Side-chain preferences of a minibinder against a bacterial thioesterase

This site on a bacterial thioesterase poses a problem of mixed chemistry. Methionines, aliphatic residues and phenylalanines lie among serines, lysines and arginines, so a binder must cover nonpolar surface while leaving the polar groups either solvated or paired. No assay underlies this account: the structures and all effects on binding are computed predictions.

Target sequence: MFLKEFEIRWNDLDANRHLANISFLSFASDTRMKFLKNIGLSHSTLMKLSIGPVVFNEHLFYFKEILPDEKIKVSFELAALSKDGTFFEFEHNYYNDKGENLARCEMSGGWINLKSRKLTSLPKDILKKFQISNKTSSFKEITSKDTRRWNREPKNLDK

Starting minibinder, 64 residues: QSKFDQFFEFAERNPHDKEKMKAFLRAIRTDREFLAVFGLTGPLTEADIDLIADMAVMLYNSNF

In silico complex, binder last:
């Protein structure tokens, strides 16, 4: 299982000295980027390929408090992938040193071509590296139709 | 360290400042290793600089 370790810092805390919601998202993002770098997708490589990942939505679930000075480990788990790799869902589980699952981040996203700003598939060699990565027990192949369940319509202020 | 790596370290530290990215790119507009990464044979034009800076802003300002 891919895990990234974090130590809780003062700037990670909210006013009640609990891990702030923004810090959970930051740790998930750092874990995703470390995973991408580990499979050869550094930022420089993404620029050479002219592709970049985008987030469609993120969902946080809090099971147990994370306190100051704790070490936490954050997982990268593949929850869904489209056949060509365009669409993905990732799961991040947050563990203390006792192995307790403290929180979970679920996210969905896709790849864009940085020049056209349109959704794009992954190169086959990169796709293979995702396909062999650690998966959730509920892992599934998805299509663009599956990602529409997360669609929400904006409601502009009427003036 | 290549000019390519230097630019993207700069962009990572300054992800919101497209104008500073463009200034950096102007200073390296003739670097052959950088040009080769983007398949270019001549110095970066202003259009090339704008596009590369846009790509970097997009990449470093994603919510990912």
């Amino acid at each position: 299982m891919f895990l990234k370790e974090f130590e809780i810092r003062w700037n990670d805390l909210d006013a009640n000295r609990h891990l702030a919601n923004i810090s959970f998202l930051s740790f998930a993002s750092d874990t995703r980027m470390k995973f991408l770098k580990n499979i050869g997708l550094s930022h420089s490589t993404l620029m050479k390929l002219s592709i970049g990942p985008v987030v469609f939505n993120e969902h946080l679930f809090y099971f147990k408090e994370i306190l100051p000075d704790e070490k936490i480990k954050v997982s990268f788990e593949l929850a869904a992938l489209s056949k060509d790799g365009t669409f993905f869902e990732f799961e991040h589980n947050y563990y203390n040193d006792k192995g307790e699952n403290l929180a979970r981040c679920e996210m969905s996203g896709g790849w864009i071509n940085l020049k056209s700003r349109k959704l794009t598939s992954l190169p086959k060699d990169i796709l293979k590296k995702f396909q062999i990565s650690n998966k959730t027990s509920s892992f599934k192949e998805i299509t663009s139709k599956d990602t529409r369940r997360w669609n929400r319509e904006p409601k502009n202020l009427d003036k | 360290q290549s000019k390519f790596d230097q630019f993207f370290e700069f962009a990572e530290r300054n992800p919101h400042d497209k104008e500073k990215m463009k200034a950096f790119l102007r200073a390296i507009r003739t670097d052959r290793e950088f040009l080769a990464v983007f398949g270019l044979t001549g110095p970066l034009t202003e259009a090339d600089i704008d596009l590369i800076a846009d790509m970097a802003v997009m990449l470093y300002n994603s919510n990912f």

In the starting model, binder residues F4 and F8 of helix 1, V37 of helix 3, and L59 and Y60 of helix 4 meet the target's helical stretch from H43 to K48. Helix 4 also brings M55 and M58 against the target loop around L114. The binder's terminal F64 sits among target residues R32, M33, L36, P53, V55, F88, F90 and M107. This design is the current lead at the outset.

1. With L59->K in helix 4 and F64->N at the C terminus, the binder's predicted hold on the target loosens greatly. In the current lead, L59 touches target H43, L46 and M47, while F64 fills its largely nonpolar pocket and hydrogen-bonds through its backbone to target S29 and R32. The mutant cannot be placed reliably, so its contacts are unknown. Burying polar groups at these positions is probably costly, but neither edit can be blamed alone.

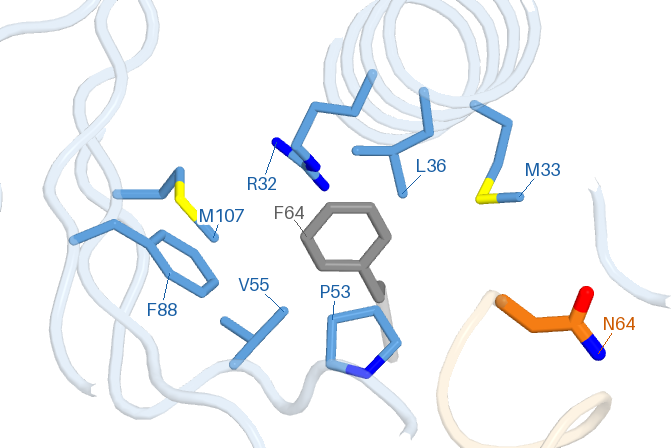
Binder edit F64->N, with the mutant laid onto the earlier pose, shows the old side chain in gray, the new in orange, and target residues including M33, P53 and F88 in blue. The close-ups each come from a single predicted structure, whose polar contacts are dashed; the text goes by what most predictions agree on, which may be fewer bonds.

2. The M58->Y mutant, edited in helix 4, is assessed next, and its predicted binding is stronger than that of the current lead. The methionine rests against target L114 and R117. The tyrosine keeps L114, reaches target strand residues G52 and I112, and hydrogen-bonds to the backbone of P53. These gains appear to outweigh binder M55's lost contacts with target S50 and K115. The edit is carried forward.

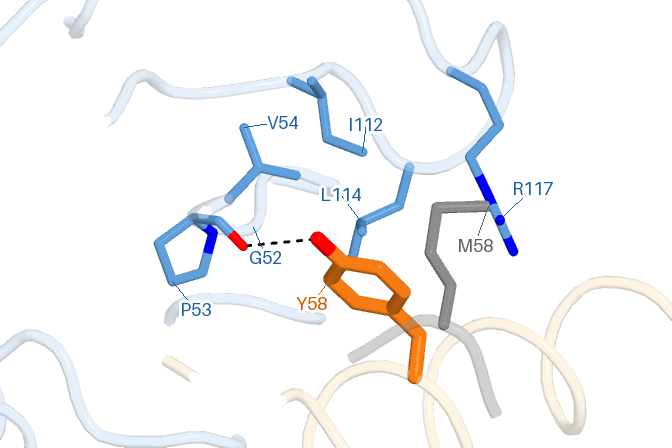
Binder edit M58->Y beside target G52, P53, I112, L114 and R117.

3. Benchmarked against the current lead, the mutant combining Y58->F with N63->P in the terminal loop ranks about equally for predicted binding. F58 lacks the hydrogen bond but lies against target V54, I112, L114 and R117, and P63, like the asparagine, only grazes the target. The ring at position 58 may therefore matter more than its hydroxyl, although compensation by the proline cannot be excluded. Neither edit is kept.

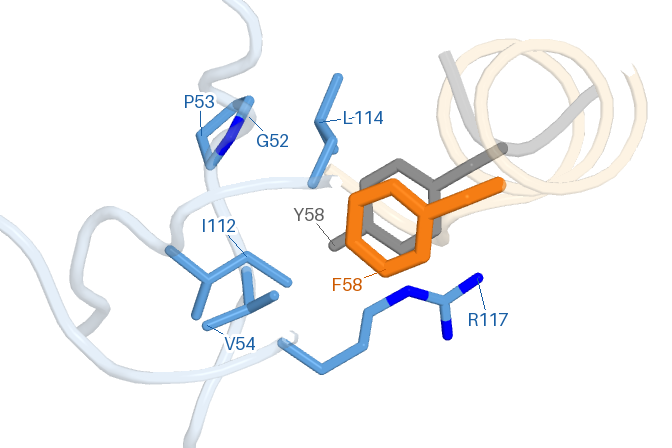
Binder edit Y58->F beside target P53, V54, I112, L114 and R117.

4. If helix 4 is edited by I52->F and V57->M, the binder is expected to bind more strongly. I52 only brushes target M47, whereas F52 settles against it. Binder F7 also gains contact with M47, and M55 regains target S50. Position 57 makes no persistent target contact with either side chain. Fuller enclosure of M47 is a plausible cause, but the edits are not separated, and both enter the current lead.

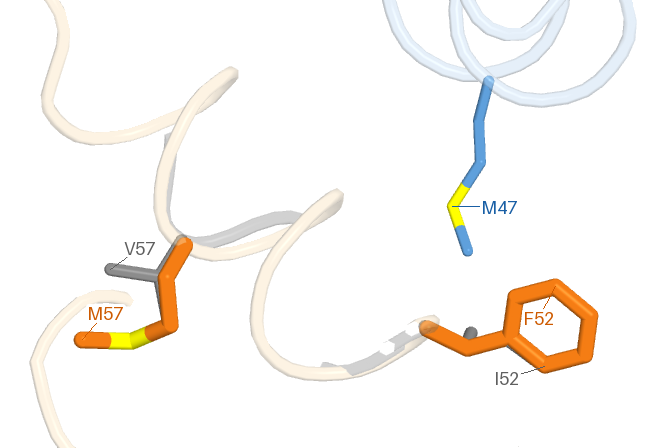
Binder edits I52->F and V57->M, shown with target M47.

5. The F8->R mutant, edited in helix 1, engages the target less strongly in the model than the current lead does. F8 spans target H43, S44 and M47, while the arginine retains only S44. Binder F52 and M55 lose M47 as well, suggesting that a charged group disturbs the nonpolar cluster around this methionine. The edit is dropped.

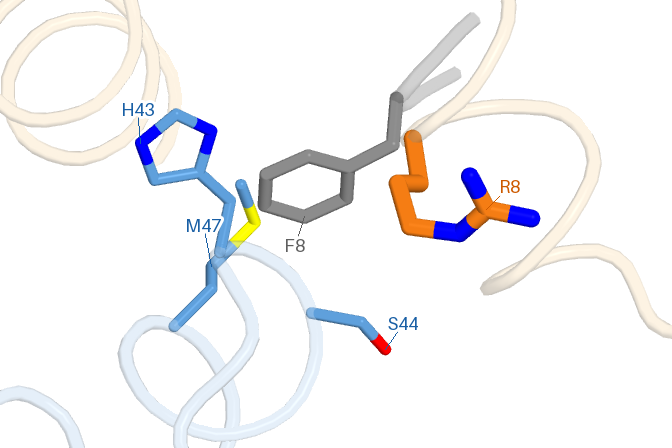
Binder edit F8->R beside target H43, S44 and M47.

6. The computed annotation for V37->I, in helix 3, is affinity-enhancing. Both side chains lie against target K48, so the contacts alone do not explain the gain. Isoleucine preserves the branching of valine and adds a carbon, which may cover the aliphatic stem of the lysine more fully. I37 joins the current lead.

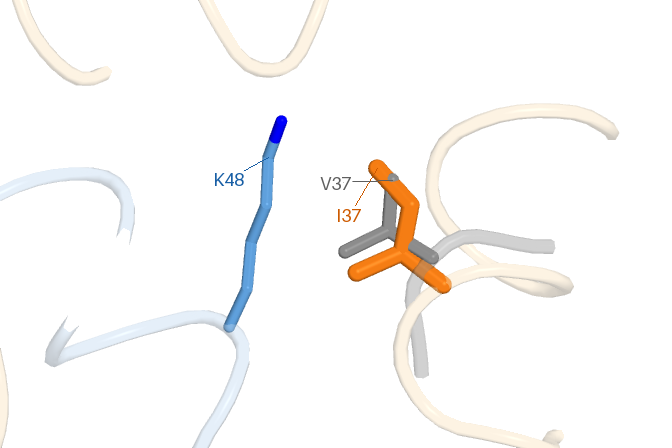
Binder edit V37->I beside target K48.

7. With Y58->L, the modelled hold on the target loosens sharply. Leucine touches target I112, L114 and R117 but gives up G52 and the hydrogen bond to P53. Elsewhere, binder F7, F38 and F52 all lose target M47. Since the earlier phenylalanine mutant fares comparably to tyrosine without that bond, loss of the broad aromatic ring is the likelier cause. Y58 stays.

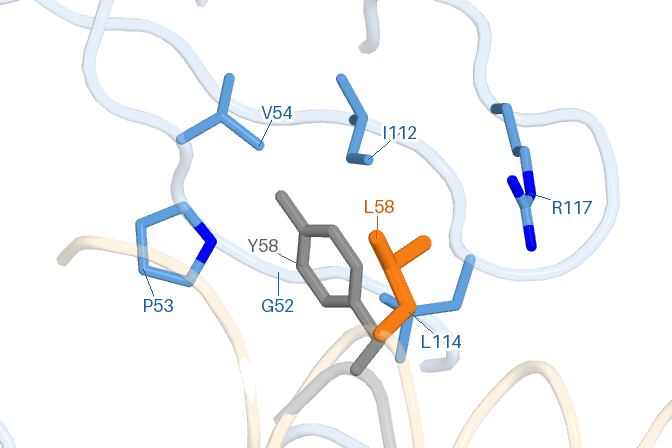
Binder edit Y58->L beside target G52, P53, I112, L114 and R117.

8. For the F64->M mutant, predicted binding is weaker than that of the current lead. Methionine still reaches target R32, P53, F88 and F90, but not M33, L36, V55 or M107, and only the backbone hydrogen bond to S29 survives. Hydrophobicity alone seems insufficient here, as a slender chain fills the pocket less completely than a ring. F64 is retained.

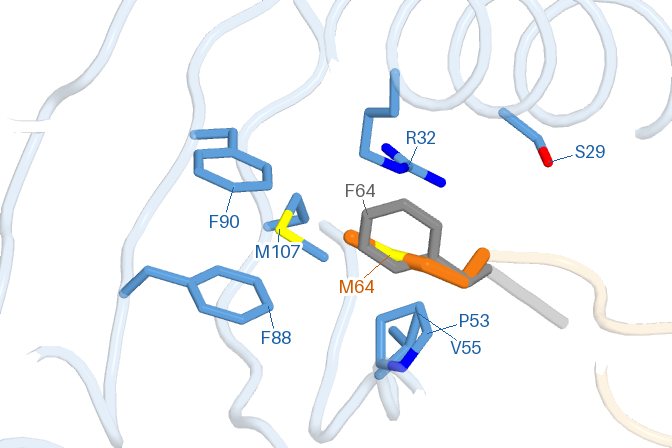
Binder edit F64->M among target S29, R32, P53, F88 and F90.

9. Set against the current lead, the F52->L mutant ranks about equally for computed binding. Leucine meets target M47 as phenylalanine does, so aromaticity appears dispensable at this position. The original isoleucine only skims that residue, which hints that side-chain shape affects reach. The current lead keeps F52.

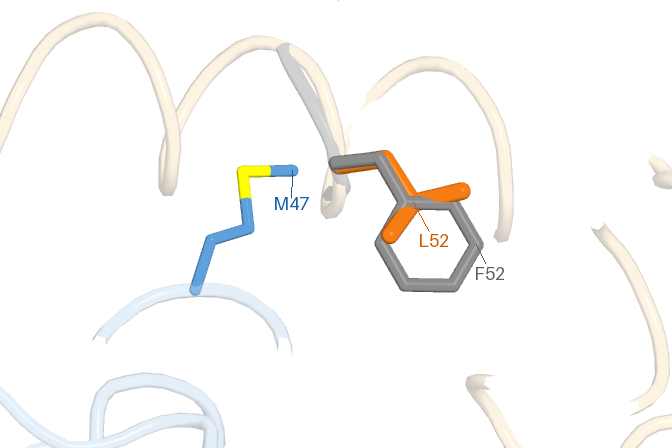
Binder edit F52->L beside target M47.

10. If the terminal loop is edited by N63->L, the binder is predicted to bind less strongly. Neither side chain makes more than glancing contact, asparagine with target R32 and V55 and leucine with V55 alone. However, the neighbouring F64 loses its backbone hydrogen bond to target R32, and binder F7 loses target M47. The cost may thus be indirect, arising from how the terminus is positioned. The edit is discarded.

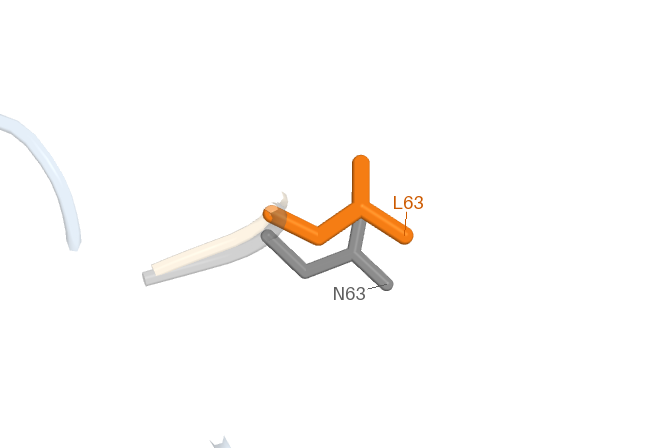
Binder edit N63->L, with no target residue near enough to be drawn.

11. The mutant carrying F4->I in helix 1 and Y58->R is predicted to engage the target far less strongly than the current lead does. F4 covers target S44, M47 and K48, but I4 keeps only S44. R58 exchanges the tyrosine's strand contacts for hydrogen bonds to the backbone of target L114 and K115, bringing its positive charge close to target R117. Repulsion and lost nonpolar contact could both contribute, despite new hydrogen bonds from binder Y60 and S62. The effects of the edits cannot be separated, and neither is kept.

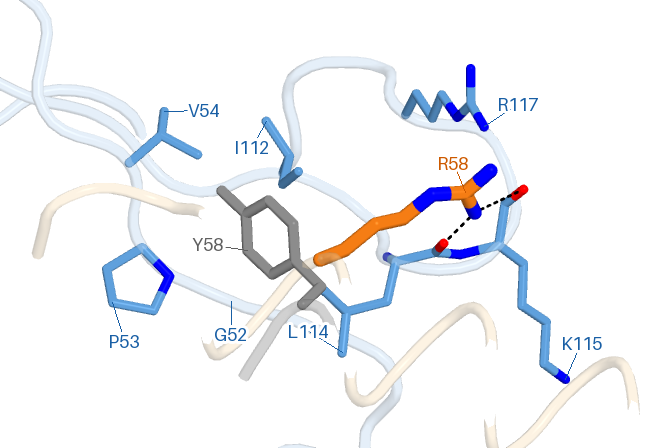
Binder edit Y58->R beside target P53, I112, L114, K115 and R117.

12. In the model, M55->F in helix 4 is strongly affinity-reducing. Both side chains touch target M47 and L114, with the ring trading S50 for K115. Binder Y60 gains a hydrogen bond to target H43, but binder L59 loses its backbone bond to H43 and its contact with L114, and F7 leaves M47. A rigid ring may shift the helix where flexible methionine adapts. M55 remains.

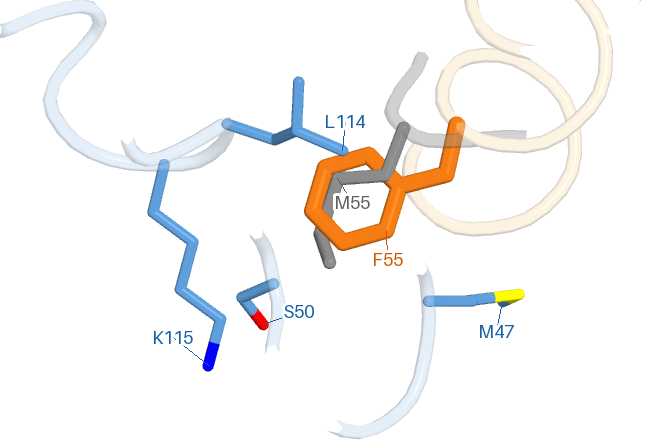
Binder edit M55->F among target M47, S50, L114 and K115.

13. With F38->V in helix 3, the binder's computed hold becomes much looser. F38 lies against target M47 and K48, whereas valine makes no lasting contact with the target, and binder F4 also loses M47. Valine is probably too short to span the gap or to support the neighbouring side chains. The current lead is unchanged.

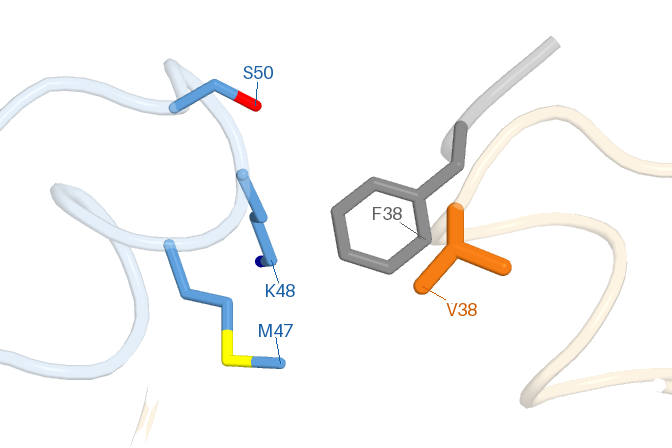
Binder edit F38->V, shown with target M47, K48 and S50.

14. The L51->W mutant, edited in helix 4, shows predicted binding far weaker than that of the current lead. Leucine touches target K115, and tryptophan adds L114. Yet binder F7, M55 and Y58 lose target M47, S50 and I112, respectively. The bulky indole appears to gain local contact at the expense of the wider fit, and it is not adopted.

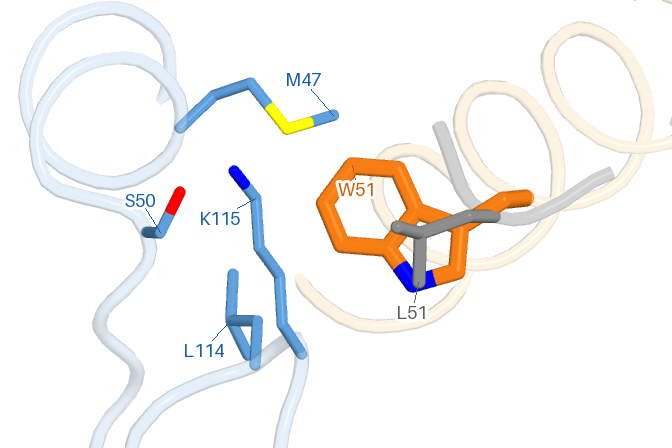
Binder edit L51->W, shown with target M47, S50, L114 and K115.

15. Compared with the current lead, the L51->D mutant ranks far lower for predicted binding. Aspartate could in principle pair with target K115, but it forms no stable target contact, and the leucine's contact is simply lost. Taken with the tryptophan result, this suggests a preference for a medium-sized nonpolar group against the lysine. L51 stays.

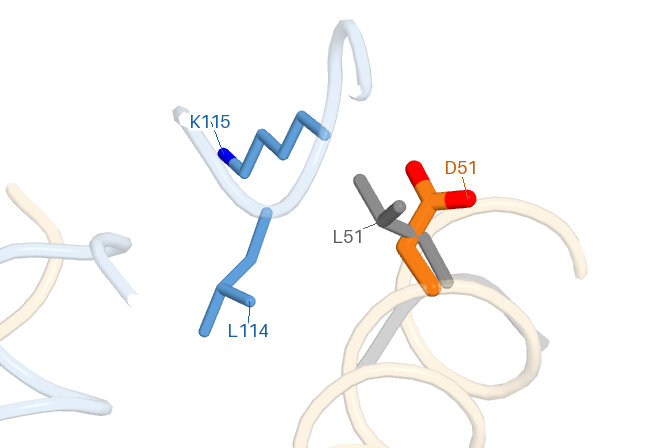
Binder edit L51->D, shown with target L114 and K115.

16. If the binder is edited by F8->M, it is expected to bind much more strongly. Methionine touches the same target residues as phenylalanine, H43, S44 and M47, and binder F7 loses M47, so the contacts do not account for the gain. A flexible nonpolar chain may conform to this helical surface better than a ring, without the charge that arginine brings. This mutant becomes the current lead.

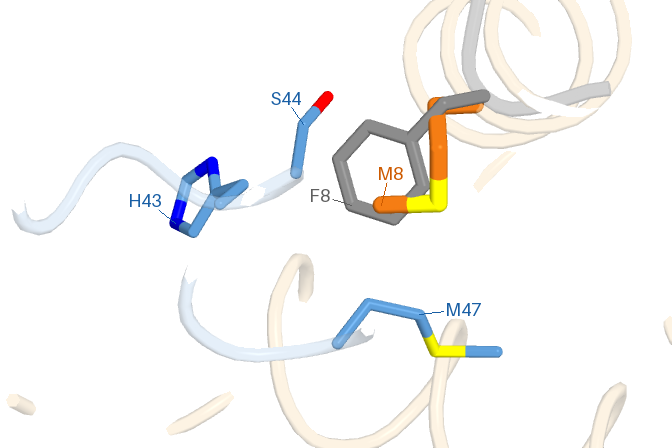
Binder edit F8->M beside target H43, S44 and M47.

17. The F64->Y mutant is modelled to engage the target less strongly than the current lead does. Tyrosine gains a hydrogen bond to target H43 and keeps M33, L36 and P53, but loses V55, F88, F90 and M107, along with the contact and backbone bond to R32. The hydroxyl's need for a polar partner may draw the ring away from the pocket's nonpolar lining. The edit is not kept.

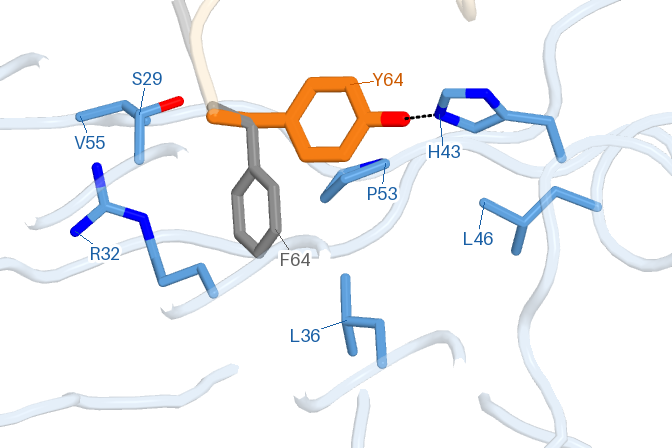
Binder edit F64->Y among target S29, R32, L36, H43 and P53.

18. The predicted annotation for F4->Y is approximately affinity-neutral. Tyrosine preserves the contacts with target S44, M47 and K48 and adds a hydrogen bond to the S44 backbone, while binder Y58 loses some contact with target P53. The new bond may do little more than repay the cost of desolvating the hydroxyl. F4 is retained.

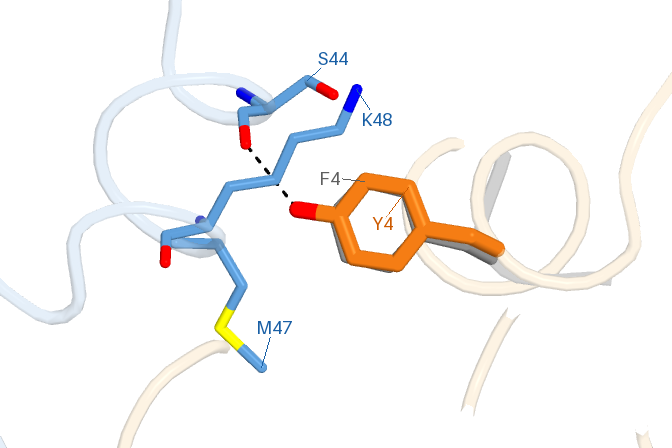
Binder edit F4->Y beside target S44, M47 and K48.

The best design overall is mutant 16, which carries F8->M, V37->I, I52->F, V57->M and M58->Y. Its predicted binding is far stronger than that of the starting design, and its interface is modelled with confidence.

Final sequence: QSKFDQFMEFAERNPHDKEKMKAFLRAIRTDREFLAIFGLTGPLTEADIDLFADMAMYLYNSNF

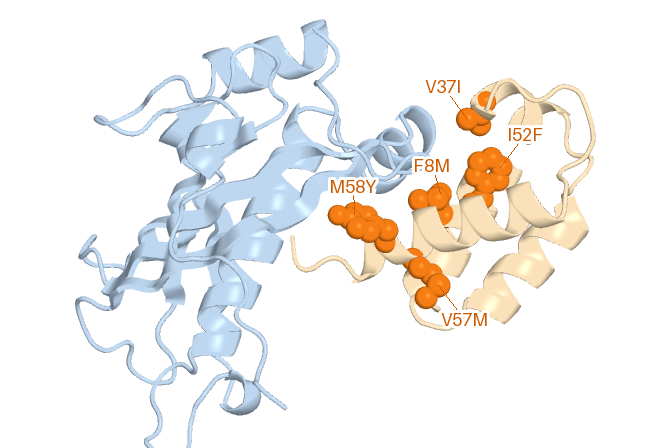
The whole final complex, with the target in pale blue, the binder in pale orange, and side chains that differ from the start as orange spheres.

The predictions favor a largely nonpolar binding face with aromatic anchors at binder positions 58 and 64. Phenylalanine at 64 suits the pocket lined by target M33, F88 and F90 better than methionine or tyrosine does. At 58, tyrosine, and probably phenylalanine, suits the surface around target I112 and L114. Around target M47 and K48, the favored binder residues are phenylalanine or tyrosine at 4, methionine at 8 and 55, isoleucine at 37, phenylalanine at 38, and phenylalanine or leucine at 52. Leucine is preferred at 51, against target K115. Binder L59 also lies in the interface, though its role is never isolated.

The predictions disfavor arginine at 8, aspartate at 51, bulky rings at 51 and 55, smaller aliphatic residues at 38 and 58, and leucine at 63. Paired edits also caution against positive charge at 58 or 59. An added hydrogen bond is no assurance of better predicted binding, and this target appears chiefly to reward nonpolar side chains whose size and flexibility match each part of its surface.